# Fitting an antibody Fv to a polar helical surface

A helical surface rich in carboxylates and amides is a difficult partner. Its polar groups are well solvated, so a binder must replace the hydrogen bonds to water that it breaks, while finding nonpolar contact on small side chains and the methylene stems of longer ones. The target here, a DUF1542 domain-containing protein from Limosilactobacillus reuteri, posed this problem.

Target sequence: DAKKADDVKTAQTNGETAINNIQVPATSATKEAAKTAIDQAAQKKNEAIDNSKLTDEEKAGLHQQVSDEVTKAKA

Starting Fv: VH: EVQLVESGGGLVKPGGSLKLSCAASGFTLSDYSMSWVRQTPEKRLEWVAMIGIVEDQKYYPDSVKGRFTISRDNAKNTLYLQMSSLRSEDTAMYYCARMDFNYTFDYWGQGTLVTVSS VL: DIQMTQSPASQSASLGESVTITCLASQTISYYLAWYQQKPGKSPQLLIYAASELADGVPSRFSGSGSGTKFSFKISSLQAEDFVSYYCQQYFRRPWTFGGGTKLEIK

A model of the two together, with the target as the first chain:
């Protein structure tokens, strides 16, 4: 369904934008806050993916992309 | 340090109700998806409820849907499980658990025992 | 629902030995498999996620492998504190489901 594909793309884009807007922290305490913010953005994106009507295989692929983005953002 | 402390368990007759509480400390409860997971007397682990961070969306397996309600009070940093129409198979140790973004359970409380018996 | 079949249900071993525990999923779960340790009277504790990634602070004698439907969990050089129970959990799709558990006992 075209609407369902658009919903997934929109959720994916919103999650990616939120992750990309997180600033690199200057201190150890600020680093922990940034890691928490990255995890929250990833959780929101994964919830949007889970609530879509995509197949299990499509969802698994998108969850892997979120996991890769989290790793990159925390590096 | 992250801590989760459950309370509210006890002995209840079939058909009865109980409300469990889970007091969280060391983190802001509303920042994380949270679950209740139970362990039966046979030591089997069963997930029974999840509350998400997007609009507190709630999820349940079919075995408890319509009978259990997960909720949280962010001002009190406390998670709840309202259980109704309890059955003997609901007898278990009930744990609250914090979820990471991958839906694994990274922190668990000590549990509160619910016994459903005549 | 995705059923997780964990074997063996119990296993005896001696200090310093290695053991392997298996979980089989009723359908593919990709790499979305976690392993938990549970000491008597305590709640479960996450050891491994994504089939093979050690959680923070977990000793390197613990390892996991597998993908799709078959997963293995190995403890090398068994220590006294390792003789407790272990559970796998799939997190590919709700409802999240666990294996039946493995109790590891000292010979």
């Amino acid at each position: 369904d075209a609407k369902k594909a658009d919903d997934v793309k929109t959720a994916q884009t919103n999650g990616e934008t939120a992750i990309n807007n997180i600033q690199v922290p200057a201190t150890s305490a600020t680093k922990e806050a940034a890691k928490t913010a990255i995890d929250q953005a990833a959780q929101k994106k994964n919830e949007a993916i889970d609530n879509s009507k995509l197949t299990d295989e499509e969802k698994a692929g998108l969850h892997q992309q979120v996991s890769d983005e989290v790793t990159k953002a925390k590096a | 340090e992250v801590q989760l402390v459950e309370s509210g368990g006890g002995l209840v007759k079939p058909g009865g109700s109980l409300k469990l509480s889970c007091a969280a400390s060391g983190f802001t409860l509303s920042d994380y998806s949270m679950s209740w997971v139970r362990q039966t007397p046979e030591k089997r682990l069963e997930w029974v409820a999840m509350i998400g961070i997007v609009e507190d969306q709630k999820y349940y397996p079919d075995s408890v849907k319509g009978r259990f309600t997960i909720s949280r009070d962010n001002a009190k940093n406390t998670l709840y499980l309202q259980m109704s129409s309890l059955r003997s198979e609901d007898t278990a140790m009930y744990y609250c658990a914090r979820m990471d973004f991958n839906y694994t359970f990274d922190y668990w409380g000590q549990g509160t025992l619910v016994t459903v018996s005549s | 629902d995705i059923q997780m079949t964990q074997s063996p249900a119990s296993q005896s071993a001696s200090l310093g030995e290695s053991v392997t525990i298996t979980c089989l999923a009723s359908q593919t779960i990709s790499y979305y498999l976690a392993w938990y340790q549970q000491k008597p009277g305590k709640s479960p504790q996450l050891l491994i996620y994504a089939a093979s990634e050690l959680a923070d602070g977990v000793p390197s004698r613990f390892s996991g492998s597998g993908s799709g439907t078959k997963f293995s969990f190995k403890i090398s050089s068994l220590q006294a504190e390792d003789f407790v129970s272990y559970y796998c959990q799939q997190y590919f799709r709700r409802p999240w489901t666990f294996g039946g558990g493995t109790k590891l006992e000292i010979k």

All structures and binding effects were model predictions, and experiments might disagree. Binder residues carry the label VH or VL and are numbered sequentially along each chain. Each design was made from, and compared with, the best so far, called the incumbent.

## Design 1: VL Q27->K

Following VL Q27->K, the complex was predicted to be about equally stable. The Fv had no well-defined placement on the target with either an amide or a positive charge at this CDR-L1 position. The starting design remained the incumbent.

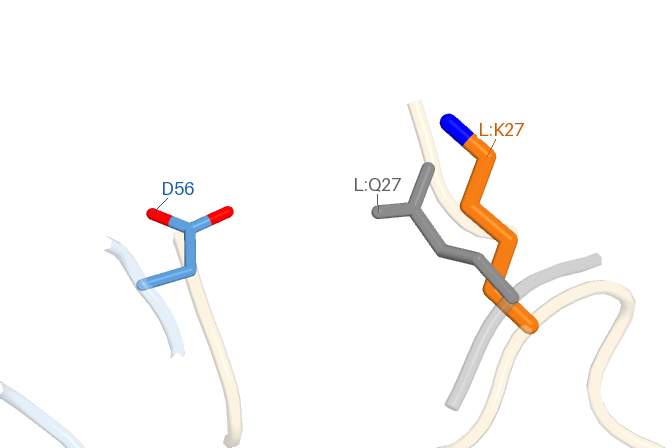
VL Q27->K and target D56, with the old side chain gray, the new one orange and the target blue. The close-ups each come from a single predicted structure, whose polar contacts are dashed; the text goes by what most predictions agree on, which may be fewer bonds.

## Design 2: VH I53->L, VH D100->N, VL F92->Y

Our calculations indicated that VH I53->L, VH D100->N and VL F92->Y together favored complex formation. A defined binding mode emerged. In CDR-H2, VH L53 lay against target Q40, Q43 and K44, and its backbone hydrogen-bonded to E47. In CDR-H3, VH N100 grazed target Q43, while VL Y92 in CDR-L3 rested on target D56 and A60.

Removing a carboxylate may have suited the acidic surface, but no change was tested alone. All three entered the incumbent.

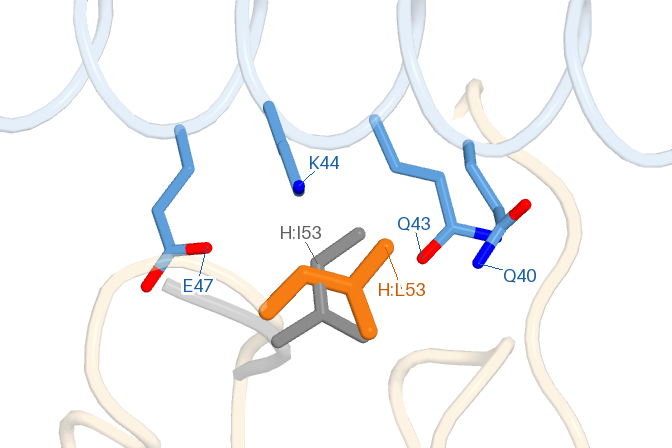
VH I53->L with target Q40, Q43, K44 and E47.

## Design 3: VH L53->P, VH Y103->D, VL Y32->E

Note that VH L53->P, VH Y103->D and VL Y32->E were expected to weaken the complex greatly. In the incumbent, VH Y103 hydrogen-bonded to target D50 and the backbone of N46 and E47, and VL Y32 to the target backbone at A60 and Q64. The variant could not be placed reliably and was discarded. Plausibly, the new carboxylates were repelled, and proline also lacks a backbone NH to donate.

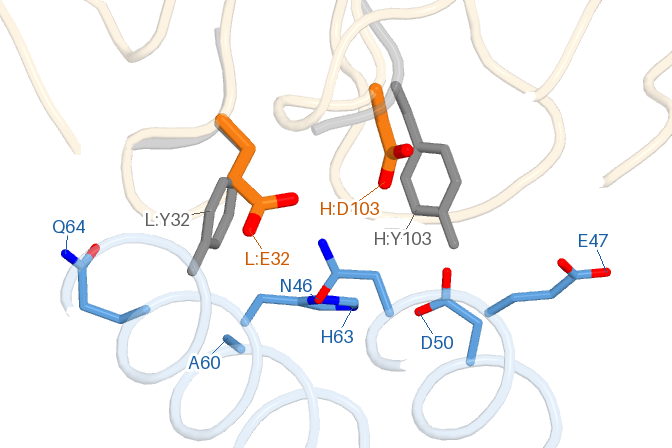
VH Y103->D and VL Y32->E laid onto the incumbent's pose, with target N46, E47, D50, A60, H63 and Q64.

## Design 4: VH L53->F

Following VH L53->F, the modelled complex was less stable. Leucine had fitted against target Q40, Q43 and K44, whereas phenylalanine left the binding mode uncertain. A rigid ring was perhaps too bulky there, and leucine stayed.

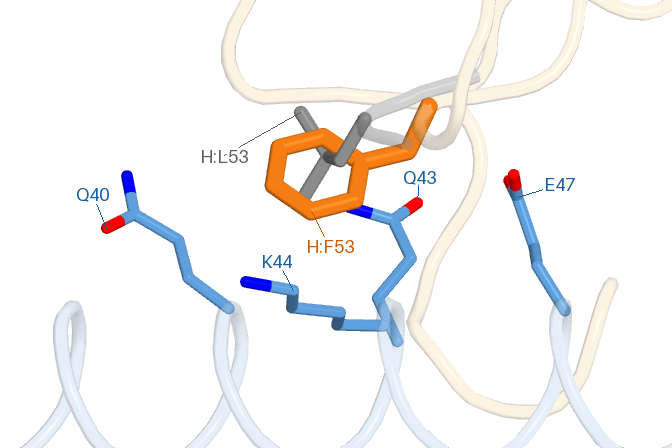
VH L53->F with target Q40, Q43, K44 and E47.

## Design 5: VH S30->E, Y103->F, D106->A

Our calculations indicated that VH S30->E, Y103->F and D106->A were together about neutral toward complex formation. VH F103 still packed against target N46 and D50 without tyrosine's hydrogen bonds, suggesting that the ring mattered more than the hydroxyl. VH E30 lost a glancing contact with target Q40, and VH position 106 made no lasting contact either way. VL Y32 also released target Q64, and VL Y92 left A60. The incumbent stood.

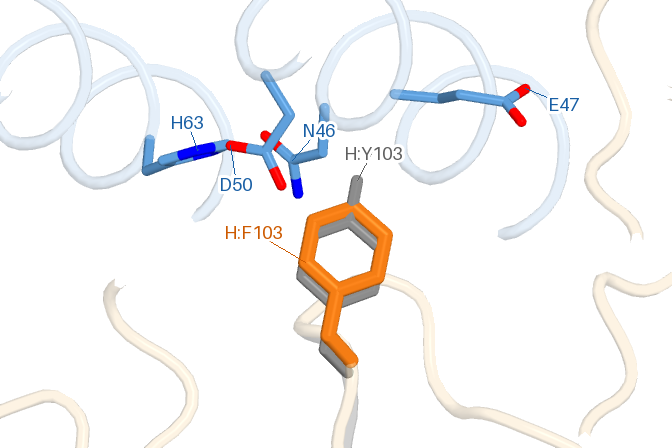
VH Y103->F with target N46, E47, D50 and H63.

## Design 6: VL R93->K

VL R93->K was expected to strengthen the complex and was carried forward. Both side chains formed a salt bridge from CDR-L3 to target D56, while VH S33 gained packing against target Q43. The smaller cationic group may have let the Fv settle differently.

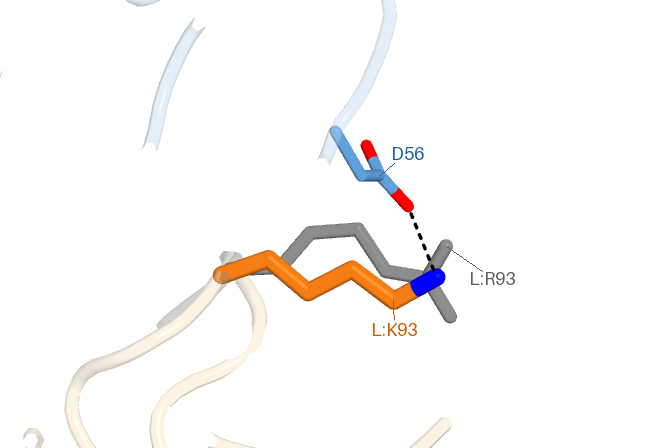
VL R93->K with target D56.

## Design 7: VL Y31->F

Following VL Y31->F, the computed stability of the complex was about the same. Phenylalanine reached target Q64, where tyrosine had made no persistent contact, but this packing apparently added little. The change was not kept.

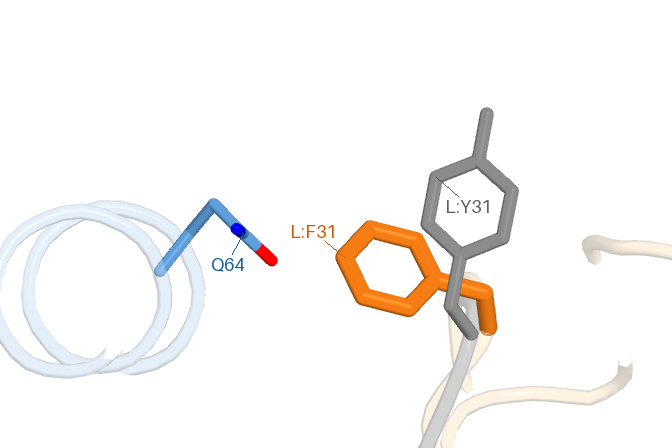
VL Y31->F with target Q64.

## Design 8: VH Y32->W, L53->D, Y59->D

Our calculations indicated that VH Y32->W, L53->D and Y59->D strongly disfavored complex formation. VH Y32 had only brushed target T36 and Q43, but VH L53 had packed against Q43 and K44, and VH Y59 had hydrogen-bonded to target E47 and N51. No reliable binding mode remained, possibly because both aspartates would lie near the charge of E47. The incumbent was retained.

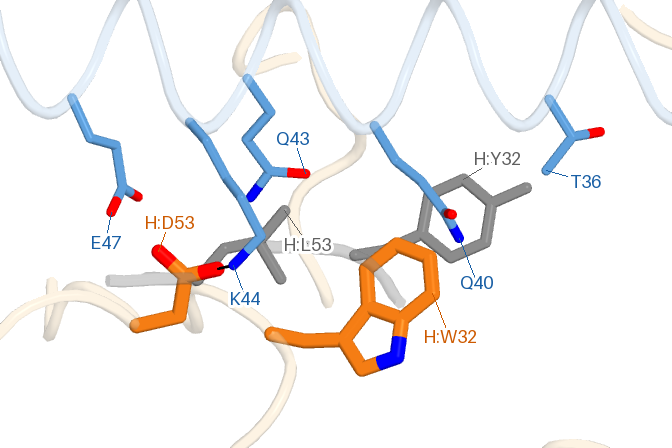
VH L53->D and Y32->W with target T36, Q40, Q43, K44 and E47.

## Design 9: VH Y32->F, VH Y59->N, VL Y92->R

Note that VH Y32->F, VH Y59->N and VL Y92->R were expected to weaken the complex severely. The Fv lost its defined position, and the changes were dropped. Asparagine may have been too short to reach target E47 and N51, and arginine, despite its complementary charge, may have poorly replaced the ring on D56 and A60.

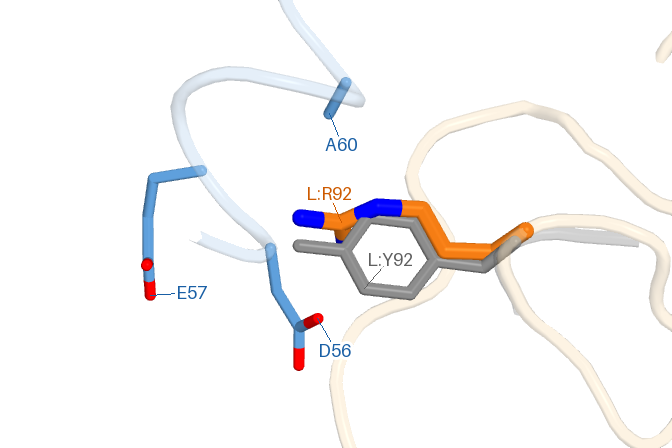
VL Y92->R with target D56, E57 and A60.

## Design 10: VH F101->I, VL Y32->W, VL Y92->K

Following VH F101->I, VL Y32->W and VL Y92->K, the complex was predicted to be far less stable. VH F101 in CDR-H3 had spanned two helical stretches of the target, touching A42 and Q43 on one and S67 and V70 on the other. Both VL tyrosines had met target A60. With all these rings replaced and no trustworthy placement, the cause could not be isolated. The incumbent stood.

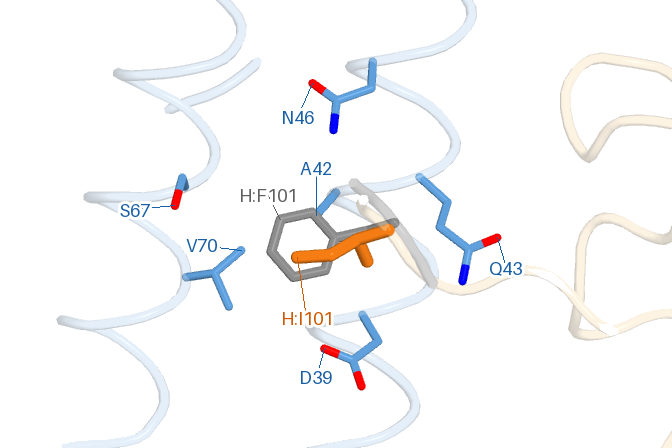
VH F101->I with target D39, A42, Q43, N46, S67 and V70.

## Design 11: VH Y59->M, VH Y103->W, VL Y92->A

Our calculations indicated that VH Y59->M, VH Y103->W and VL Y92->A greatly disfavored binding, and none was kept. The new contacts were unresolved. Methionine lacked a hydroxyl for target E47 and N51, tryptophan may have crowded N46 and D50, and alanine offered little surface to D56 and A60.

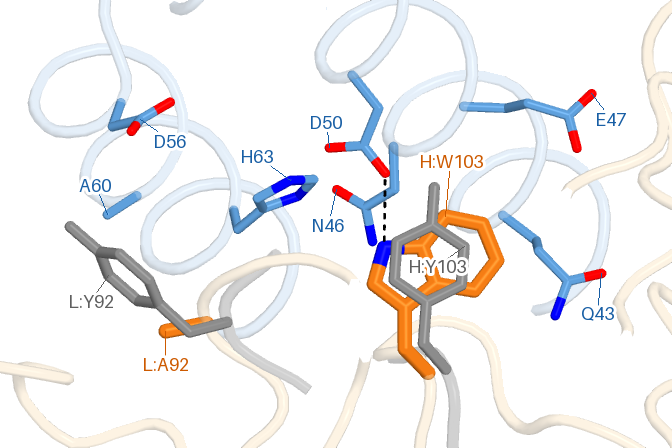
VH Y103->W and VL Y92->A with target Q43, N46, E47, D50, D56, A60 and H63.

## Design 12: VH V54->I, F101->Y

VH V54->I and F101->Y were expected to strengthen the complex, and both joined the incumbent. VH I54 kept valine's contacts with target K44 and E47 and, being one carbon larger, also reached A48. VH Y101 preserved the ring's packing and the backbone hydrogen bond to target N46. The added packing offered a possible explanation, although either change could have contributed.

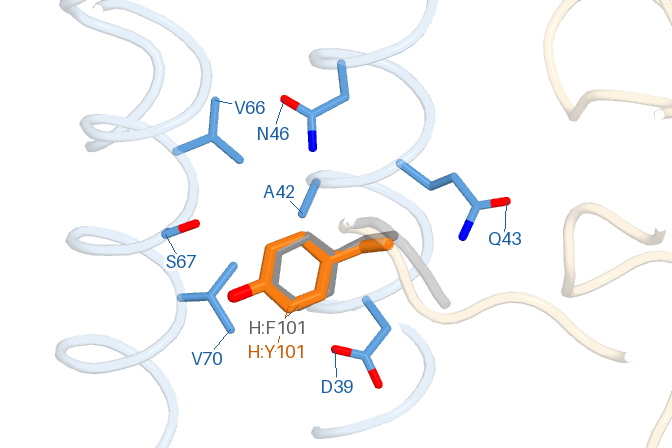
VH F101->Y with target D39, A42, Q43, N46, V66, S67 and V70.

## Design 13: VH L53->Q, N102->S, Y103->D

Following VH L53->Q, N102->S and Y103->D, the modelled complex was much less stable. Its geometry was uncertain, and it was set aside. VH N102 had scarcely met target N46, so likelier causes were the loss of leucine's nonpolar packing and the exchange of a ring for a carboxylate beside target D50.

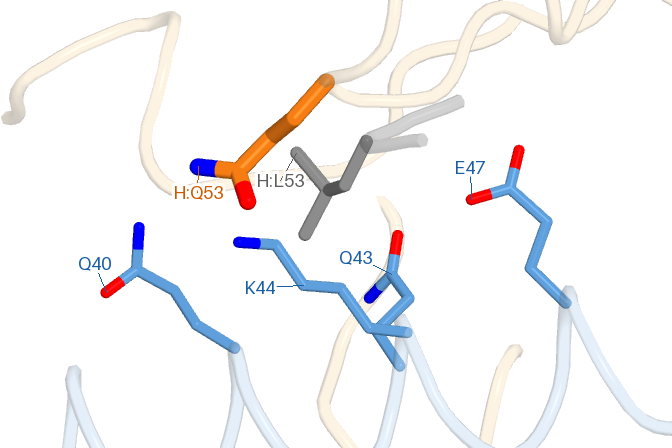
VH L53->Q laid onto the incumbent's pose, with target Q40, Q43, K44 and E47.

## Design 14: VH G52->H

Our calculations indicated that VH G52->H strongly disfavored complex formation. Histidine packed against target E47, which glycine had only skimmed, and VH S33 gained a hydrogen bond to it. However, VH D31, L53 and I54 lost their packing against target T36, Q40 and A48, respectively. The added bulk probably displaced these neighbors, and glycine stayed.

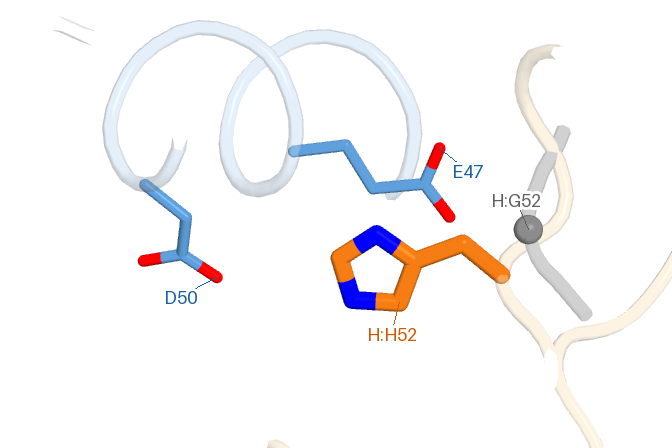
VH G52->H with target E47 and D50.

## Design 15: VH Q57->R, VL S30->G, VL Y32->M

Note that VH Q57->R, VL S30->G and VL Y32->M were expected to strengthen the complex. VH R57 traded a hydrogen bond to target N51 for slight contact with E47 and N51. VL M32 still covered target A60 but lost tyrosine's hydrogen bonds, and VL position 30 had no steady partner before or after. These contacts did not explain the gain, although arginine's charge may have suited the acidic surface. This design became the incumbent.

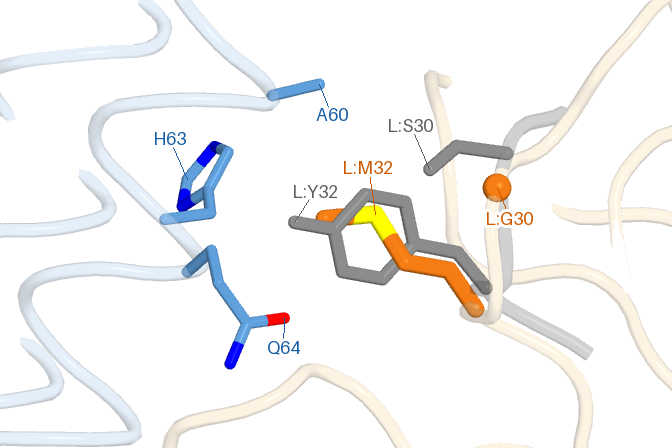
VL Y32->M and S30->G with target A60, H63 and Q64.

## Design 16: VH D31->E, M99->N

Following VH D31->E and M99->N, the complex was predicted to be about as stable as before. In CDR-H1, VH E31 kept contact with target T36 but lost the packing and hydrogen bond to Q40. VH position 99 bonded to target Q43 through its backbone, which either residue could supply. Neither change was adopted.

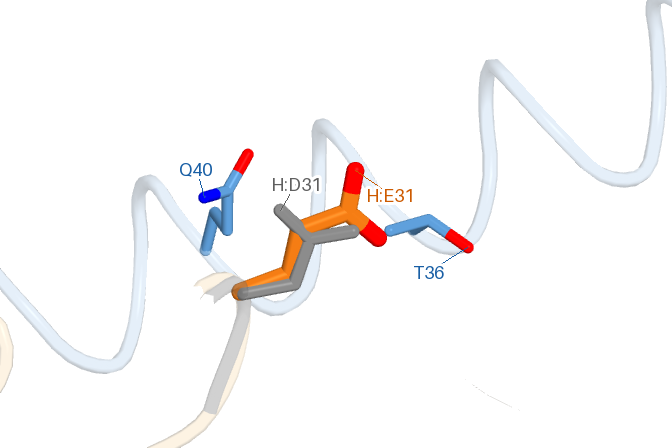
VH D31->E with target T36 and Q40.

## Design 17: VL Y31->F

Our calculations indicated that VL Y31->F was again roughly neutral toward binding. This time neither ring made lasting contact with the target, and tyrosine was retained.

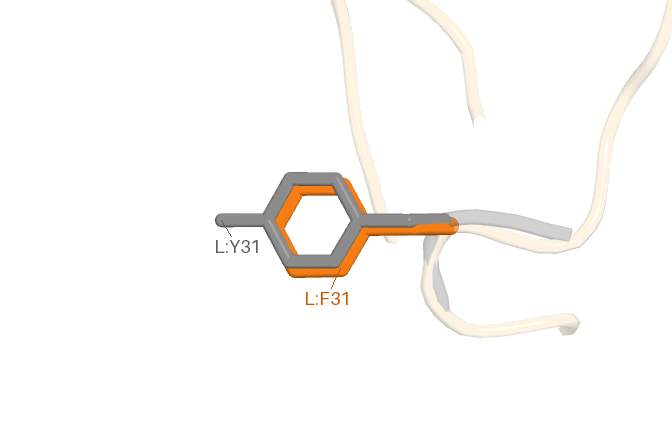
VL Y31->F, with no target residue close enough to draw.

## The final design

Design 15 was the best overall and was predicted to bind far better than the start, although its interface was modelled with only moderate confidence. It carried VH I53->L, V54->I, Q57->R, D100->N and F101->Y, with VL S30->G, Y32->M, F92->Y and R93->K.

Final Fv: VH: EVQLVESGGGLVKPGGSLKLSCAASGFTLSDYSMSWVRQTPEKRLEWVAMIGLIEDRKYYPDSVKGRFTISRDNAKNTLYLQMSSLRSEDTAMYYCARMNYNYTFDYWGQGTLVTVSS VL: DIQMTQSPASQSASLGESVTITCLASQTIGYMLAWYQQKPGKSPQLLIYAASELADGVPSRFSGSGSGTKFSFKISSLQAEDFVSYYCQQYYKRPWTFGGGTKLEIK

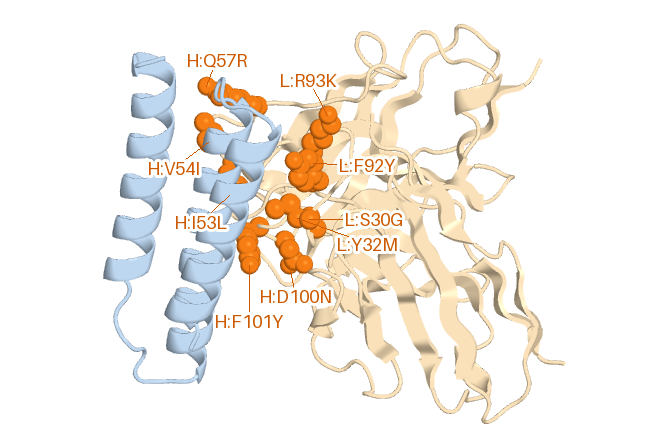
The final complex, with the target pale blue, the binder pale orange and side chains that differ from the start as orange spheres.

## What this target wanted

The predictions favored nonpolar packing interwoven with hydrogen bonds. In CDR-H2, this meant aliphatic VH L53 and I54 along target Q40 to A48, with their backbones bonded to E47, a compact VH G52 beside them, and VH Y59 reaching target E47 and N51. In CDR-H3, it meant tyrosine or phenylalanine at VH 101, over target A42, Q43, S67 and V70, and at VH 103, against N46 and D50. VH S33 and the backbone of VH M99 supplied hydrogen bonds to target Q43.

In VL, the favored design placed Y92 on target D56 and A60, and methionine sufficed at VL 32 to cover A60. Cationic VL K93 and R94 paired with target D56 and D50, respectively.

The predictions argued most directly against added bulk, namely histidine at VH 52 and phenylalanine at VH 53. Less conclusively, because the changes came in groups, they disfavored proline or polar residues at VH 53, carboxylates facing the acidic patch, and the loss of the rings at VH 59, 101 and 103 or VL 92.